The starting design is a nanobody (VHH) modelled against dihydroneopterin aldolase, an enzyme of folate biosynthesis.

Target sequence: MTGISPMLQAAMMLGLREWGTIRLEALVRQVDIGVHDHEKGKTQPLRFDIEVLVESNDAEDSIDDVLDYEYLEHSVDSALAFSRAELQETIARRILDSVMTPKSALAARVSLTKLDVMGFDSQLGCTLVRMPKSE

Starting nanobody: EVQLVESGGGLVQPGGSLRLSCAASGFTFDPIIMAWYRQAPGKGRELVAGIWFGGTTDYADSVKGRFTISRDNAKNTLYLQMNSLRPEDTAVYYCAARGIYSKDPTEFDHWGQGTLVTVSS

Modelled complex:
């Protein structure tokens, strides 16, 4: 995708003058994934990149009210542990739904990349984006 | 205090339908996953269906096309619509929920007491 980032586009849709993101980039996990028989029962390295547009709500200076950016890693691990998936899109959708659970999460981008495919510089991946709903 | 309370179990004939409910209360943040598990006599507990906060669902192969999981966020209630019931669906059905900050991604933080479903002529 070229041009405007999804998070900037979401902030514009919401009319935000000030906005922030929390990010988790280049997280790698060994994952049992894939549709082919040679992939089943073996792990392969899968890279995760996540960005979440957050509401700038600093009136609540409390540990219970602050969105902990570490929840992004917990969302990945929960999505992976739930059940084996064959498709990267399945895992990506689980993560996307999970990271959008806090009310302060307004939009998100989730990218998954298989690192061991093709053996060279080639990578296979998918990206899902959830935008805020228009009014 | 988080509580999950199942209801809707009972005795039903093969081919019949039943709808399970799970009322949830006490969550500070909405759970990222809610799920139905079941445990038949003499067997281990198995996943039946799960639903993520954003609406993504996942089903065990044995129930696909027959069972539908859904969630009413306004009522904070999880449902399982079970159609075309078979004797092998006989089990105690458990509601489970996982919060956003769980330390163990392989476990659910909260469980209900279970509701018995018996499919028999």
């Amino acid at each position: 995708m070229t041009g405007i980032s999804p998070m900037l586009q979401a902030a514009m849709m919401l009319g935000l003058r000030e906005w922030g993101t929390i990010r988790l980039e280049a997280l790698v996990r060994q994952v049992d994934i894939g549709v082919h028989d040679h992939e089943k029962g073996k792990t392969q390295p899968l890279r995760f990149d996540i960005e979440v547009l957050v509401e700038s709500n600093d009136a609540e200076d409390s540990i219970d009210d602050v969105l902990d950016y570490e929840y992004l890693e917990h969302s990945v691990d929960s999505a992976l542990a739930f059940s084996r998936a064959e498709l990267q899109e399945t895992i990506a959708r689980r993560i996307l739904d999970s990271v959008m659970t806090p009310k302060s999460a307004l939009a998100a981008r989730v990218s998954l990349t298989k690192l061991d495919v093709m053996g060279f510089d080639s990578q296979l991946g998918c990206t899902l984006v959830r935008m805020p709903k228009s009014e | 205090e988080v509580q999950l309370v199942e209801s809707g179990g009972g005795l039903v004939q093969p081919g019949g339908s039943l709808r399970l409910s799970c009322a949830a209360s006490g969550f500070t943040f909405d759970p990222i996953i809610m799920a139905w598990y079941r445990q038949a006599p003499g067997k281990g507990r198995e996943l039946v269906a799960g639903i993520w906060f954003g609406g993504t669902t996942d089903y065990a192969d044995s129930v696909k096309g027959r069972f539908t999981i859904s969630r009413d966020n306004a009522k904070n209630t999880l449902y399982l619509q079970m159609n075309s019931l078979r004797p092998e669906d006989t089990a105690v059905y458990y509601c489970a929920a996982r919060g956003i900050y769980s330390k163990d991604p392989t476990e659910f933080d909260h469980w209900g007491q279970g509701t018995l479903v018996t499919v028999s002529s």

All structures and binding changes described here are computational predictions, not observations. Residues are numbered sequentially along each chain, not by an antibody scheme.

The nanobody sits against a largely helical surface. Its I33, L47, W52, D58 and F108 surround target F82, its CDR2 reaches target R93, R94 and D97, and its CDR3 runs along the stretch from target D68 to F82. Each step alters the parent, meaning the best design so far.

## Step 1: F53Y

What does F53Y, which adds a hydroxyl in CDR2, do? Predicted binding is about the same, and the parent stays. Either ring rests against target T101, and the hydroxyl finds no new partner. Binder I100 loses touch with target P102 at no evident net cost.

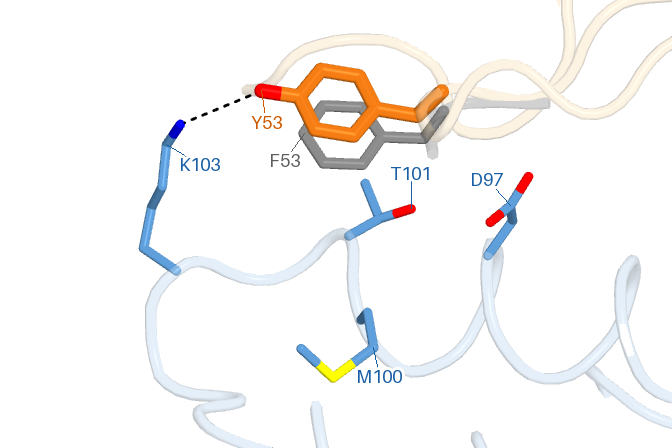
F53Y near target D97, M100, T101 and K103, with the old side chain gray, the new one orange and target residues blue. Each close-up shows one of several predicted models, with close polar atoms joined by dashes; some don't hold up in repeat predictions, and the text doesn't count them.

## Step 2: T106Y

How does T106Y in CDR3 fare? It is expected neither to help nor to hurt, and is not kept. Threonine and tyrosine both meet only target A81, whose small side chain probably offers a ring little extra surface.

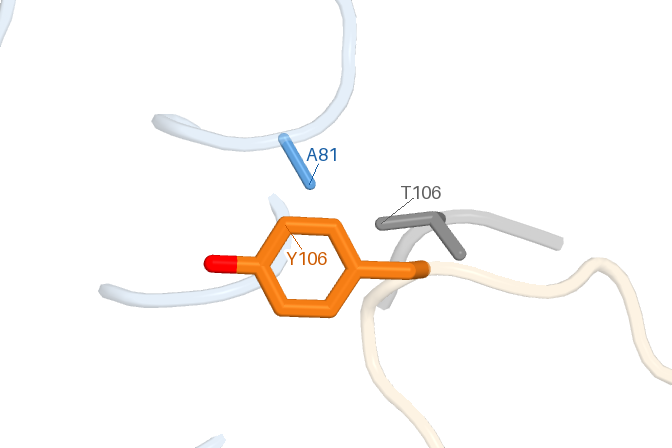
T106Y beside target A81.

## Step 3: R98P

What follows from R98P, at the base of CDR3? The variant is a far poorer predicted binder and is dropped. The arginine donates a hydrogen bond to target S78, while the proline variant cannot be placed reliably on the target. Proline restricts the backbone and lacks an amide hydrogen, so a distorted loop may matter more than the missing bond.

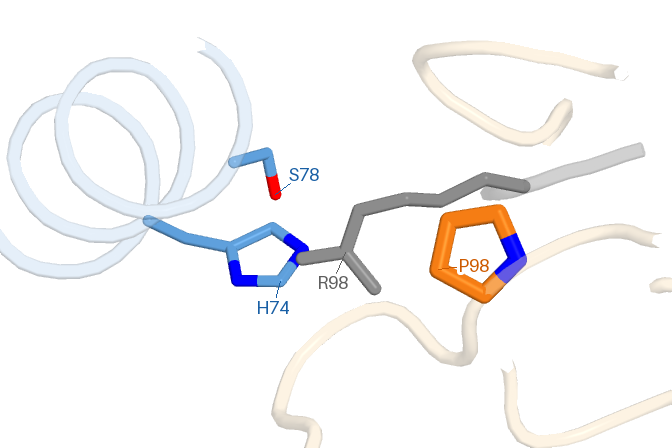
R98P with target H74 and S78.

## Step 4: F29Y and T56S

What happens when F29Y in CDR1 accompanies T56S in CDR2? Predicted binding hardly moves, so neither is retained. Binder F29 has no steady target contact, whereas Y29 reaches target P102. Binder T56 leans on target R93 and hydrogen-bonds to D97, but S56 only grazes target F82 and R94.

Elsewhere, binder W52 gains contact with target S78 and a hydrogen bond to the R94 backbone, while the losses include binder D58's salt bridge to R94. Gains and losses may cancel, but this step cannot separate the substitutions.

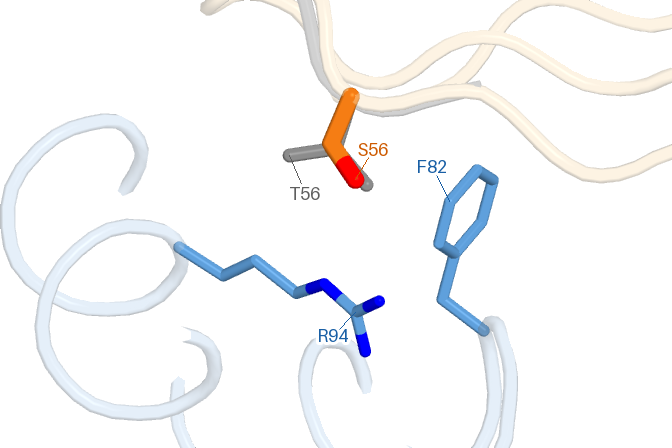
T56S near target F82 and R94, with the old binder laid onto the new pose.

## Step 5: P105L

Does P105L in CDR3 change anything? The variant is predicted to bind about as well as the parent, which stays. Leucine lies against target D77 just as proline does, suggesting that the proline ring is not essential.

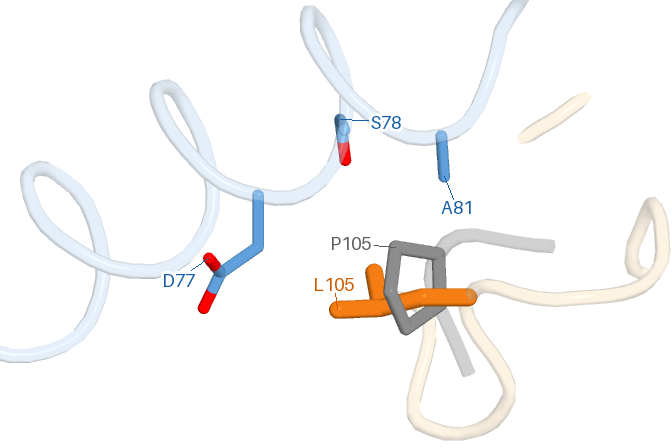
P105L with target D77, S78 and A81.

## Step 6: P105N

And P105N, at the same position? This substitution is predicted to weaken binding and is discarded. The parent's contact with target D77 gives way to an uncertain placement of the whole binder. Since leucine is tolerated, the position seems to prefer a nonpolar side chain, perhaps because burying an amide without a good partner is costly.

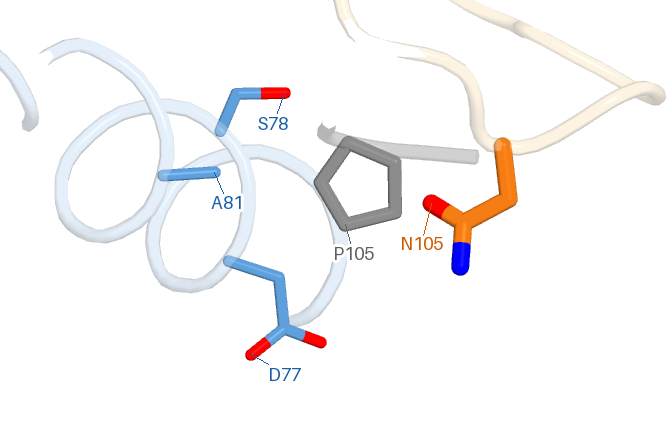
P105N laid onto the earlier design's pose, beside target D77, S78 and A81.

## Step 7: W52D

What is the effect of W52D in CDR2? It is expected to hurt greatly, and the parent stands. The tryptophan spans target A79, F82, R94 and D97, and with aspartate no dependable binding arrangement emerges. Aspartate probably leaves that broad surface uncovered, and it also brings a negative charge near target D97.

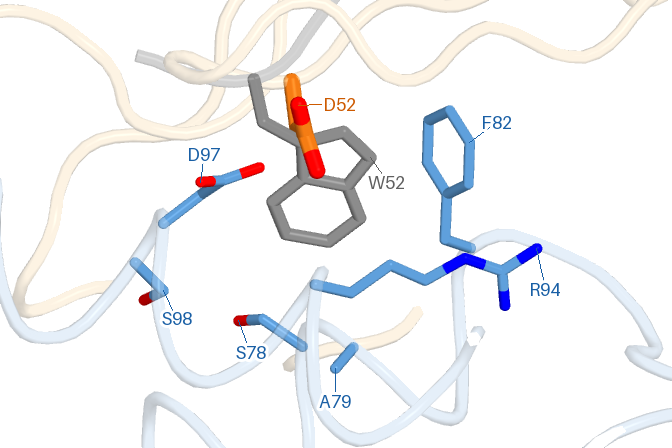
W52D among target S78, A79, F82, R94, D97 and S98.

## Step 8: I33V and W52Q

How do I33V in CDR1 and W52Q in CDR2 perform together? The variant is predicted to bind far worse and is set aside. Both original residues touch target F82, and the variant's position is too uncertain to assign new contacts. Glutamine is neutral, which hints that losing the indole is the problem shared with W52D, although the shorter valine may contribute.

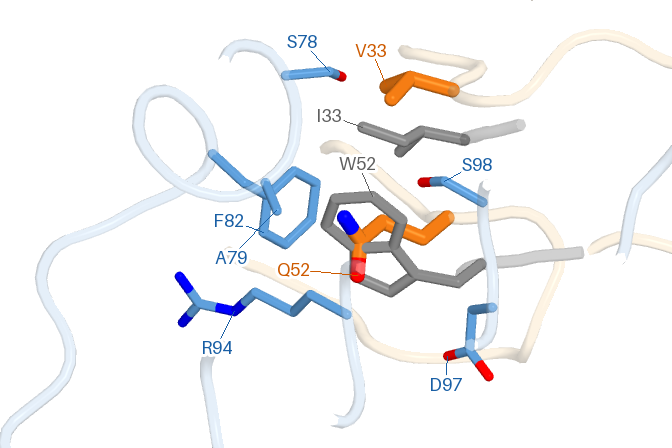
W52Q and I33V with target S78, A79, F82, R94, D97 and S98.

## Step 9: G54D and Y101V

What comes of pairing G54D in CDR2 with Y101V in CDR3? The result is far inferior by the score, and neither is kept. In the parent, binder G54 skims target D97, while binder Y101 rests on target D68 and Y71 and hydrogen-bonds to the D68 backbone. The variant has no reliable placement. Repulsion from D97, lost glycine flexibility or the missing tyrosine could each be responsible.

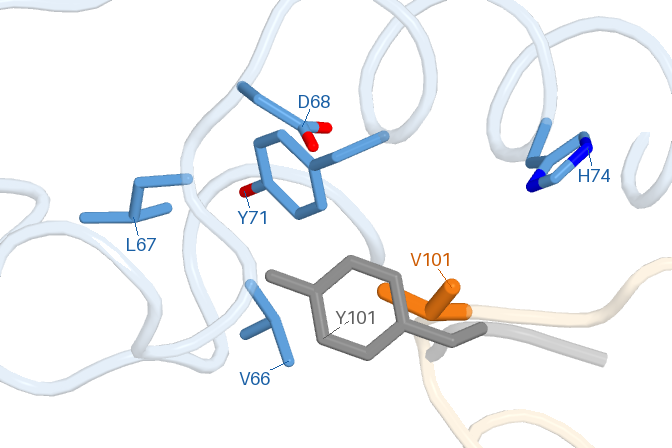
Y101V near target V66, L67, D68, Y71 and H74.

## Step 10: D58Y

What does D58Y do by trading a CDR2 charge for a ring? It leaves predicted binding essentially level, so the parent remains. The aspartate touches target F82, hydrogen-bonds to S83 and forms a salt bridge with R94. Tyrosine gives up those polar bonds and lies against F82 and S83, while binder W52 gains a hydrogen bond to target S98. The salt bridge therefore appears replaceable.

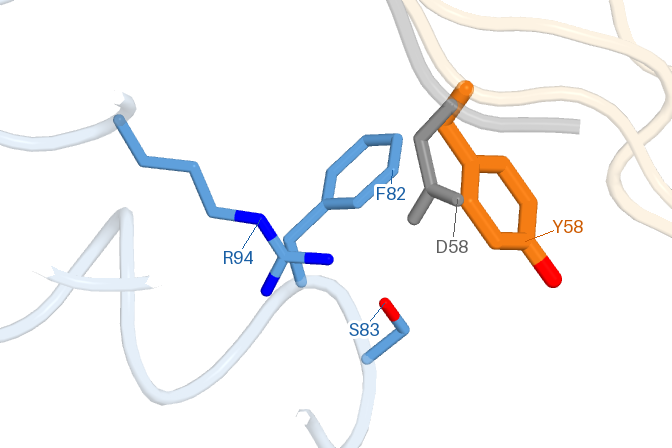
D58Y with target F82, S83 and R94.

## Step 11: G50L and D58H

Where do G50L and D58H, both in CDR2, leave the design? It is neither a better nor a poorer predicted binder, and the pair is not adopted. Leucine makes full contact with target F82, which glycine only brushes, and histidine touches just target S83. Binder L47 and W52 both lose F82, so the leucine may simply displace its neighbours there.

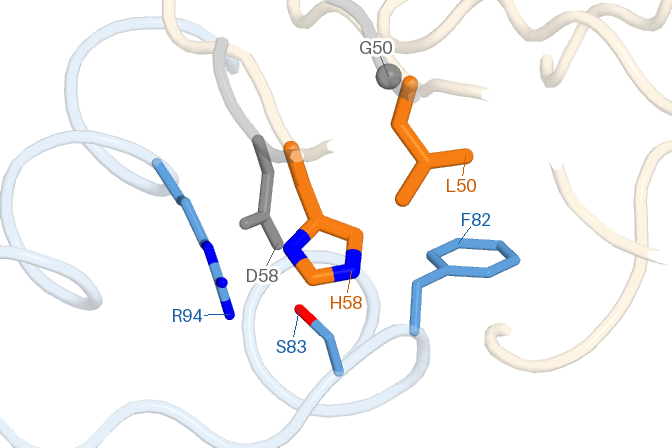
D58H and G50L beside target F82, S83 and R94.

## Step 12: R98L

How does the design respond to R98L in CDR3? It is predicted to bind far better and becomes the parent. Arginine's hydrogen bond to target S78 goes, and leucine settles against target H74. New hydrogen bonds join binder W52 to target S98 and binder S102 to target H74.

A compact nonpolar side chain may suit this helix face better than a long charged one, which is costly to remove from water. Unlike proline, leucine also preserves an ordinary backbone, which could explain their opposite outcomes.

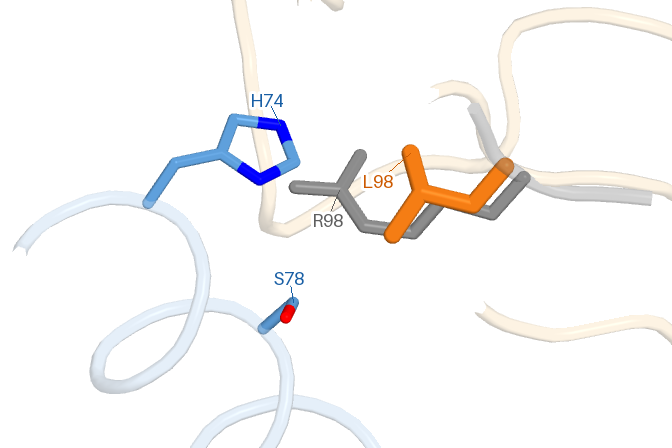
R98L with target H74 and S78.

## Step 13: W52D and G55H

With L98 in place, what do W52D and G55H in CDR2 bring? They are predicted to weaken binding sharply and are rejected. The parent's W52 contacts target F82, R94 and D97 and hydrogen-bonds to S98, while its G55 backbone bonds to target D97. No trustworthy arrangement is found for the variant. This echoes the earlier tryptophan replacements, though the histidine's share is unknown.

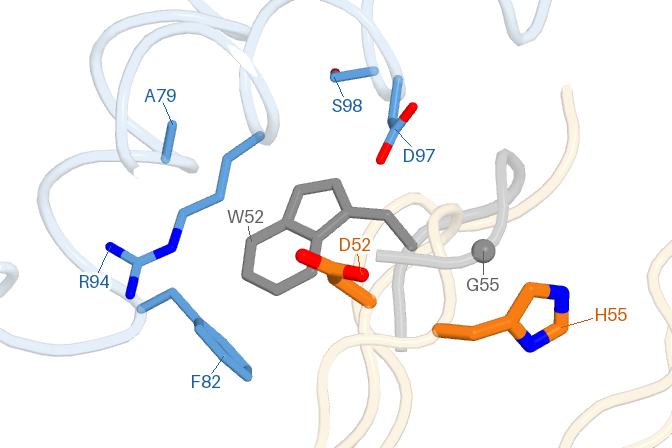
W52D and G55H among target A79, F82, R94, D97 and S98.

## Step 14: T56S

What does T56S do as the only substitution in this parent? It gives a poorer predicted binder, so threonine stays. Serine keeps the hydrogen bonds to target D97 but loses contact with R93. Binder I32 also parts from target S98, and binder G55 loses its backbone bond to D97. Threonine's methyl group may help seat the loop. The neutral outcome in step 4 involves another parent and F29Y, either of which could mask that cost.

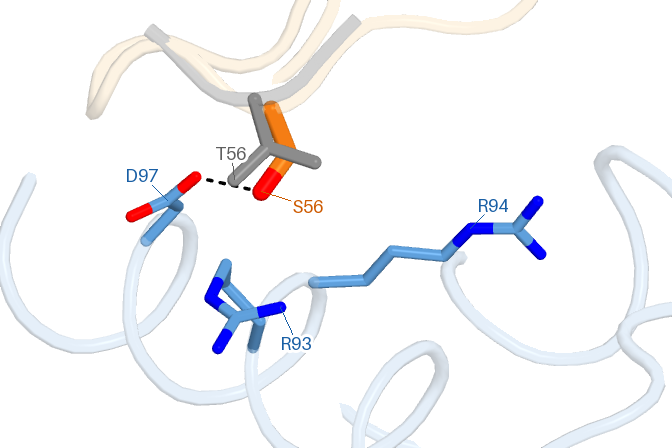
T56S with target R93, R94 and D97.

## Step 15: F29Y and D30S

What results from F29Y and D30S together in CDR1? The pair is predicted to strengthen binding, and both are carried forward. The ring at binder position 29 shifts from target D64 to the nonpolar I63, while position 30 only grazes target T101 before and after. Binder I32 gains target Y71, but binder L98 and S102 lose their contacts with target H74.

Better nonpolar contact or removal of a negative charge may explain the gain, and neither substitution can be credited alone. The lost contacts also suggest that the value of L98 may not rest solely on touching H74.

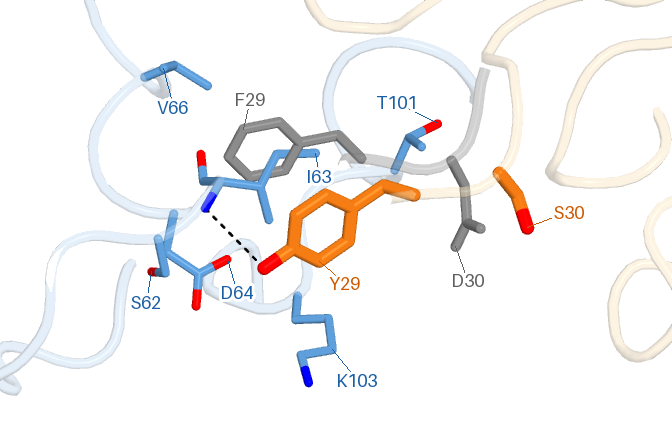
F29Y and D30S near target S62, I63, D64, V66, T101 and K103.

## The resulting design

The best design overall carries F29Y, D30S and R98L. It is a far better predicted binder than the start, with moderate confidence in its modelled interface.

Final nanobody: EVQLVESGGGLVQPGGSLRLSCAASGFTYSPIIMAWYRQAPGKGRELVAGIWFGGTTDYADSVKGRFTISRDNAKNTLYLQMNSLRPEDTAVYYCAALGIYSKDPTEFDHWGQGTLVTVSS

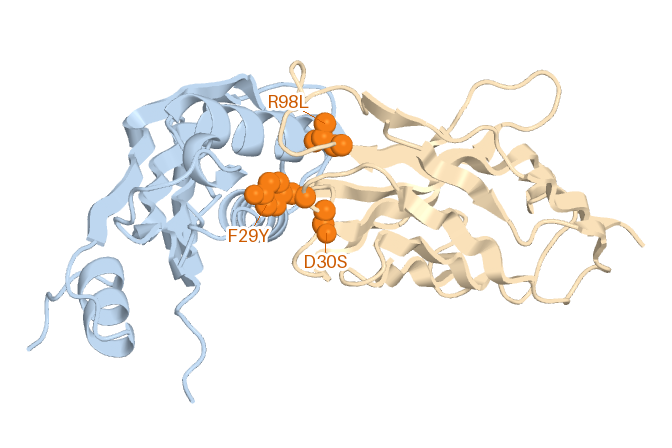
The whole final complex, with the target pale blue, the binder pale orange and the side chains that differ from the start as orange spheres.

The predictions favor a binder that encloses target F82 with nonpolar and aromatic side chains, here I33, L47, W52 and F108. Binder W52 looks central, since it also reaches target R94, D97 and S98. Beside it, binder G55 and T56 hydrogen-bond to target D97, with threonine preferred over serine once L98 is present.

In the binder's CDR3, leucine at 98 gives the clearest predicted gain, and position 105 suits proline or leucine. Binder I100 and Y101 join Y29 and I32 of CDR1 over the patch formed by target I63, V66 and Y71, where the support for Y29 comes only in combination with S30. Binder positions 53, 58 and 106 accept tyrosine without predicted benefit.

The predictions argue against proline at binder position 98, asparagine at 105, G54D combined with Y101V, and exchanging W52 for a smaller polar residue.